The target was a four-helix bundle protein from Flavobacteriaceae. The site comprised its N-terminal loop, the helix that follows it, and a helical stretch near the C-terminus.

Target sequence: MKDQKFDLEDRLVDFAVSAAIFCRDLPNDSVGVYYGNQLLRSSGSAALNFGELQGTNSDRDFIHKAGLSLKELKESRVNLKILKKLEYANTQKSEGLQDEAEQLIKIIATIIKNKKG

Starting antibody Fv: VH: QITLKESGPTLVKPTQTLTLTCTFSGFWLFTSSLFLSWIRQPPGKALEWLASINYKDEKANNPSLKSRLTVTKDTSKNQVVLTMTNMDPVDTATYYCARLRGGYENLWYFDVWGQGTLVTVSS VL: DIQMTQSPSSLSTSVGDRVTITCRASQGISNDLAWYQQKPGKAPKLLIYAADILESGVASRFSGSGSGTDFTFTISSLQPEDVATYFCQQDETDSFTFGQGTKLEIK

Heavy- and light-chain residues carry the prefixes H: and L:, and unprefixed residues belong to the target. Numbering is sequential along each chain. All structures and binding effects were computed, and experiments might show otherwise. Each candidate was compared with the parent sequence, meaning the best design up to that point.

## Candidate 1

Replacing T with K at position H:31 and L with V at position H:100 was predicted to destabilize the complex. In the parent sequence, H:T31 lay at the edge of R11, D14 and E100, while H:L100 packed against M1. The candidate could not be placed reliably on the target, and the two effects could not be separated. Neither replacement was kept.

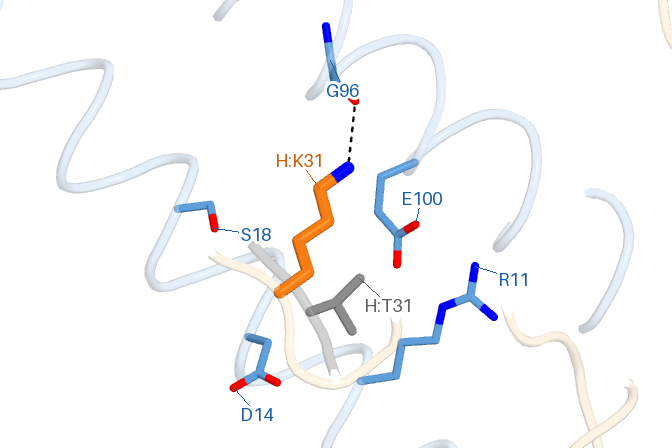
T to K at position H:31 near R11, D14 and E100, with the old side chain gray, the new one orange and target residues blue. Each close-up shows one of several predicted models, with close polar atoms joined by dashes; some don't hold up in repeat predictions, and the text doesn't count them.

## Candidate 2

With T to D at position L:93 and D to Q at position L:94, the design scored about level with the parent sequence. Position L:93 stayed in marginal contact with K2. L:Q94 formed a main-chain hydrogen bond with M1 and a hydrogen bond to D3, residues the aspartate had only grazed. These added bonds brought no evident net benefit, and the parent sequence was retained.

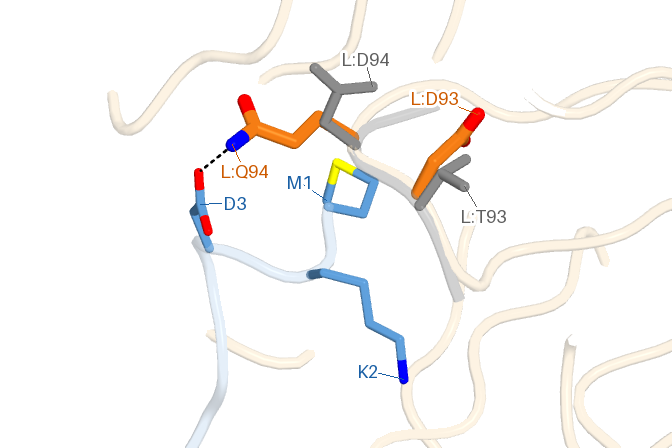
T to D at position L:93 and D to Q at position L:94, beside M1, K2 and D3.

## Candidate 3

G to L at position H:103 left predicted stability essentially unchanged. The glycine, in CDR-H3, had skirted F6, R11 and I107. The leucine packed against I107, while L:E92 gained a salt bridge to K2 and L:D94 a main-chain hydrogen bond with M1. A hydrophobic side chain thus appeared tolerated but unrewarded, and it was not adopted.

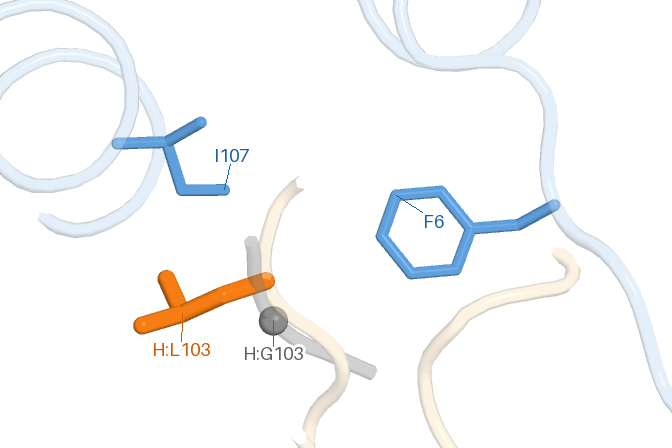
G to L at position H:103, with F6 and I107.

## Candidate 4

The replacement of Y with E at position H:104 scored above the parent sequence. The tyrosine had rested on I107 and I111, whereas the glutamate hydrogen-bonded to Q103 and lay against K106 and T110. H:Y109 also gained a hydrogen bond to Q103, and H:N106 packed against F6. A flexible acidic side chain probably suited this polar, lysine-bearing patch of helix, although no salt bridge was seen. This candidate became the parent sequence.

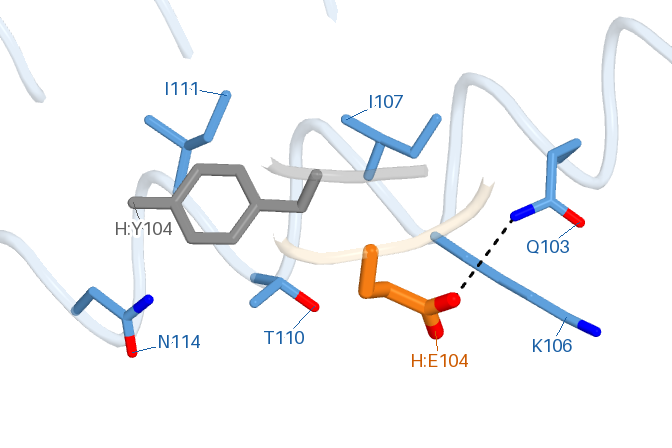
Y to E at position H:104, among Q103, K106, I107, T110 and I111.

## Candidate 5

Destabilization was predicted for F to I at position H:27. The CDR-H1 backbone hydrogen bond to Q92 gave way to a glancing contact. Farther off, H:E104 lost its hold on Q103 and K106, and H:N106 its packing with K5, although the light chain gained contacts with K106, T110 and K113. The β-branched isoleucine may have altered the loop and shifted the whole Fv. H:F27 was retained.

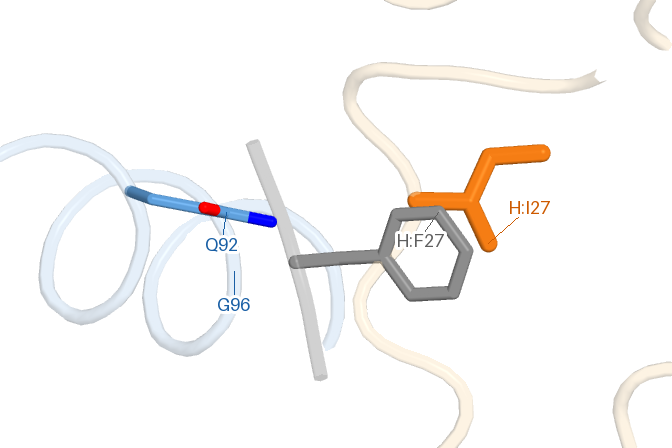
F to I at position H:27, with Q92 and G96.

## Candidate 6

F to Y at position H:30 scored below the parent sequence. The phenylalanine had nestled against S18, G96 and E100, spanning neighboring helices. No dependable binding geometry emerged for the tyrosine, but one plausible reading is that this snug site could not accommodate an added hydroxyl. The replacement was discarded.

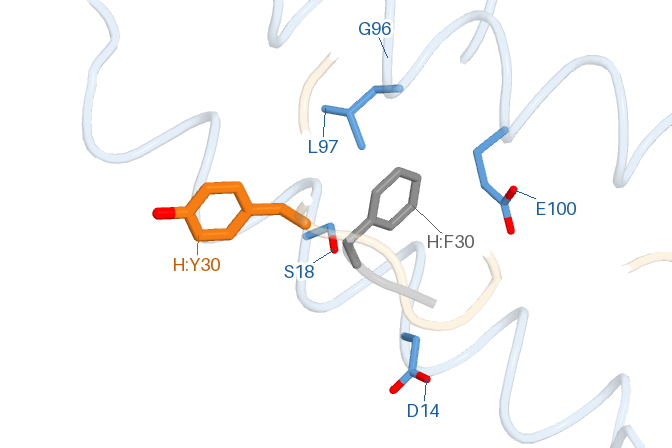
F to Y at position H:30, near S18, G96, L97 and E100.

## Candidate 7

Changing E to Y at position L:92 was predicted to destabilize the complex. The glutamate had packed against K2, where its negative charge plausibly complemented the lysine, and the tyrosine hardly reached that residue. H:N106 and H:W108 picked up contacts with K2, and H:E104 with I107, but H:S33 and H:W108 lost packing with F6, as did H:N106 with K5. The glutamate stayed.

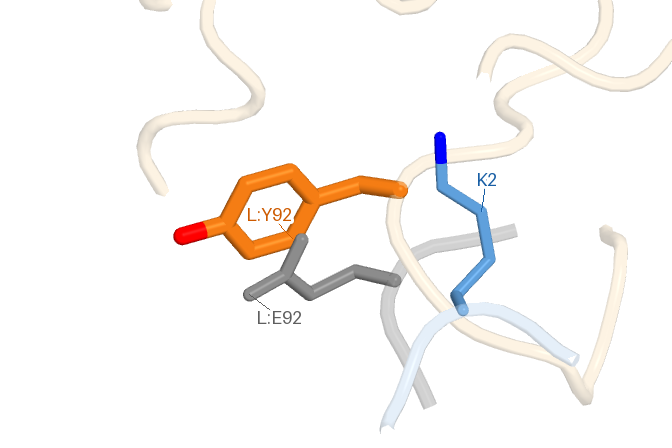
E to Y at position L:92, beside K2.

## Candidate 8

Together, G to L at position H:26 and G to F at position H:102 scored far below the parent sequence. H:G26 had sat loosely by Q92, E95 and G96, and the backbone of H:G102 had hydrogen-bonded to R11. The candidate's placement was uncertain. A bulky ring could have obstructed that close approach to R11, but neither replacement was tested alone. Both were dropped.

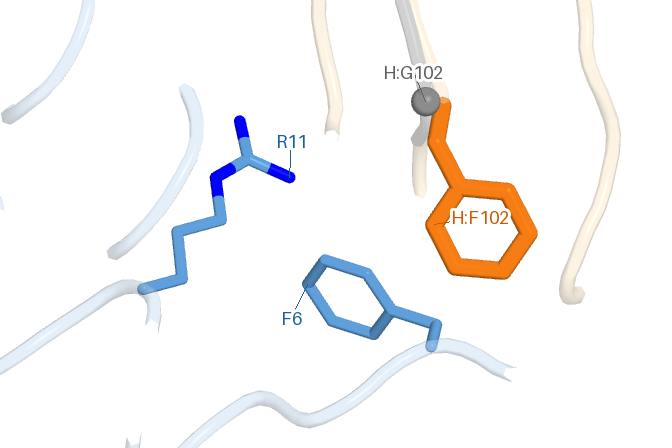
G to F at position H:102, with F6 and R11.

## Candidate 9

The candidate carrying R to F at position H:101 scored below the parent sequence. The arginine had formed a salt bridge with D99 and packed against Q103. Phenylalanine cannot pair with a carboxylate, which may explain the result, although its own position was not reliably modelled. H:R101 was kept.

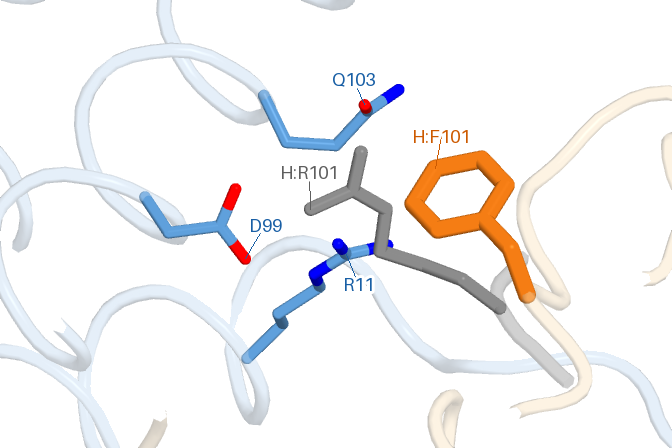
R to F at position H:101, superimposed on the parent sequence's pose, with R11, D99 and Q103.

## Candidate 10

S to D at position H:33 was predicted to destabilize the complex strongly. The serine had packed against F6 and R11 and hydrogen-bonded to the latter. Aspartate might in principle pair with R11, yet no trustworthy arrangement was obtained. A larger, charged group may have been hard to fit into so confined a space. The parent sequence stood.

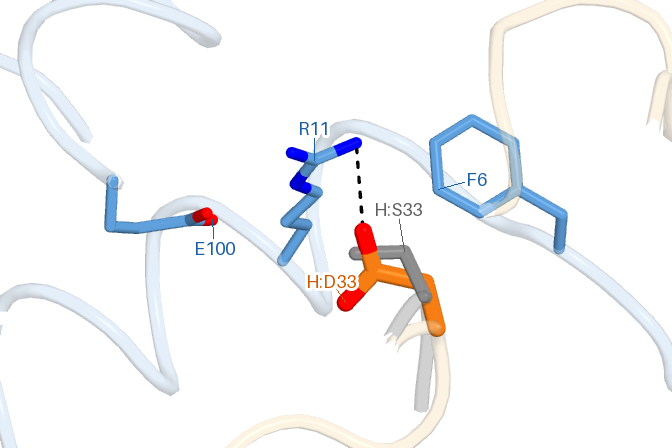
S to D at position H:33, near F6, R11 and E100.

## Candidate 11

Combining R to G at position H:99 with G to V at position H:103 put the score far below that of the parent sequence. H:R99 had made a salt bridge to D99, whereas H:G103 had only brushed F6, Q103 and I107. The new binding mode was unresolved. Since leucine had been tolerated at H:103, the missing arginine was the likelier cause, though a cost from valine could not be excluded. Neither was carried forward.

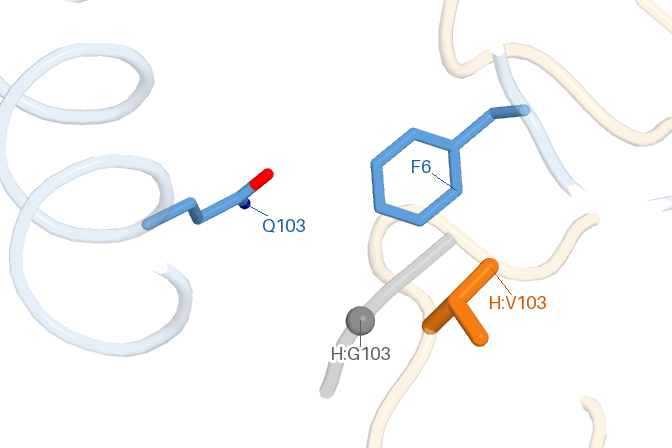
G to V at position H:103, with F6 and Q103.

## Candidate 12

S to G at position H:33 scored far above the parent sequence. The glycine gave up the serine's packing and hydrogen bond, keeping only slight contact with R11, while nearby H:T31 came to pack against and hydrogen-bond with E100. Read alongside the aspartate result, this suggested that a side chain at H:33 hindered CDR-H1 from settling onto the helix. The replacement joined H:E104 in the parent sequence.

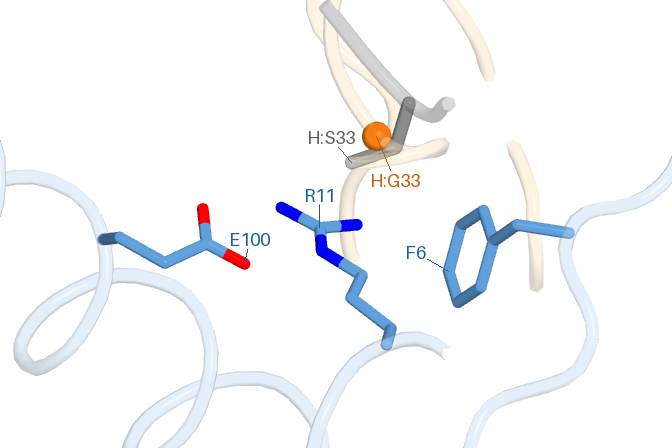
S to G at position H:33, near F6, R11 and E100.

## Candidate 13

G to Y at position H:26, paired with F to L at position L:96, was predicted to stabilize the complex. Where the glycine had made only light contact, the tyrosine lay along T91, Q92 and E95 and formed a main-chain hydrogen bond with the target's G96. L:L96 packed against M1, as the phenylalanine had. Framework residues also gained packing, H:W49 with M1 and H:I2 with D99. Broader coverage of the helix or a better fit around M1 could each have contributed. Both replacements were carried forward.

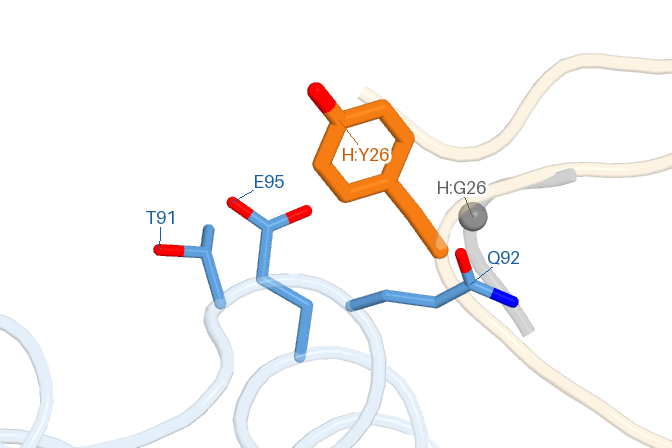
G to Y at position H:26, alongside T91, Q92 and E95.

## Candidate 14

With Y to W at position L:49, the design scored below the parent sequence. This framework tyrosine had just reached K106, and the tryptophan made no consistent contact with the target. So small a change in contacts did not explain the outcome. The tyrosine remained.

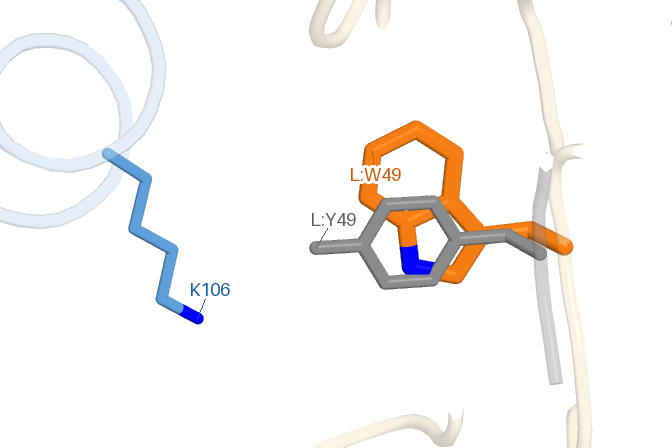
Y to W at position L:49, with K106.

## Candidate 15

A large destabilization was predicted for W to Y at position H:28 together with G to Y at position H:103. The tryptophan had covered K93, G96 and L97, and the smaller ring exchanged hydrophobic L97 for Q92. H:Y103 packed against I107 and hydrogen-bonded to T110, where glycine had offered little, and H:E105 gained a main-chain bond with F6. However, the hydrogen bonds from H:Y26 to G96 and H:E104 to Q103 disappeared, as did packing of H:Y55 against D14. The losses apparently outweighed the gains, but could not be assigned to either replacement. Both were rejected.

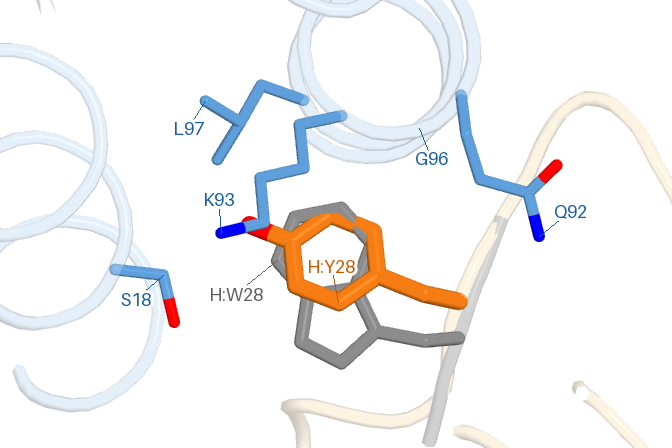
W to Y at position H:28, among S18, Q92, K93, G96 and L97.

## Resulting design and interface preferences

Candidate 13 was the best design overall and scored far above the start. It carried H:Y26, H:G33, H:E104 and L:L96.

Final sequence: VH: QITLKESGPTLVKPTQTLTLTCTFSYFWLFTSGLFLSWIRQPPGKALEWLASINYKDEKANNPSLKSRLTVTKDTSKNQVVLTMTNMDPVDTATYYCARLRGGEENLWYFDVWGQGTLVTVSS VL: DIQMTQSPSSLSTSVGDRVTITCRASQGISNDLAWYQQKPGKAPKLLIYAADILESGVASRFSGSGSGTDFTFTISSLQPEDVATYFCQQDETDSLTFGQGTKLEIK

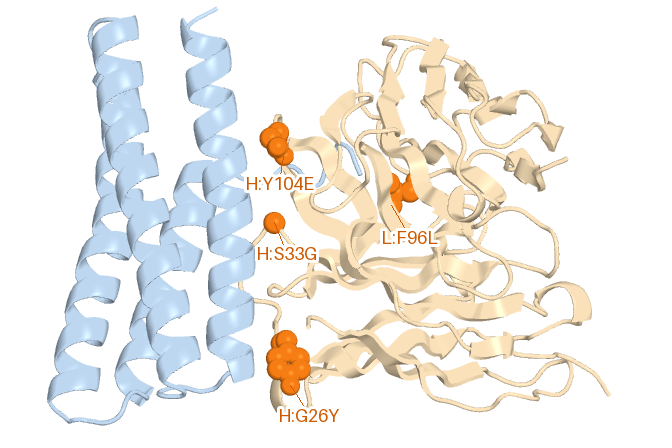
The whole final complex, with the target pale blue, the binder pale orange and side chains that differ from the start as orange spheres.

In this confidently modelled interface, the heavy chain did most of the work. The predictions favored aromatic residues in CDR-H1: H:W28 and H:F30 over G96 and L97, H:F27 with its backbone bonded to Q92, and H:Y26, whose benefit was seen only together with L:L96. They also favored glycine near R11, clearly at H:33 and tentatively at H:102. Along the C-terminal helix they favored complementary charge and polarity, with arginines at H:99 and H:101 facing the acidic D99 and E100 patch, and glutamate at H:104 beside Q103 and K106. At the N-terminal loop, H:F35, H:W49, H:L100 and L:L96 gave M1 hydrophobic surroundings, while H:N106 and H:W108 engaged K5 and F6.

The predictions disfavored aspartate at H:33, tyrosine at H:30 or L:92, isoleucine at H:27, tryptophan at L:49, and designs lacking either arginine. Added contacts alone, as at H:103 and L:94, were not enough to improve predicted binding.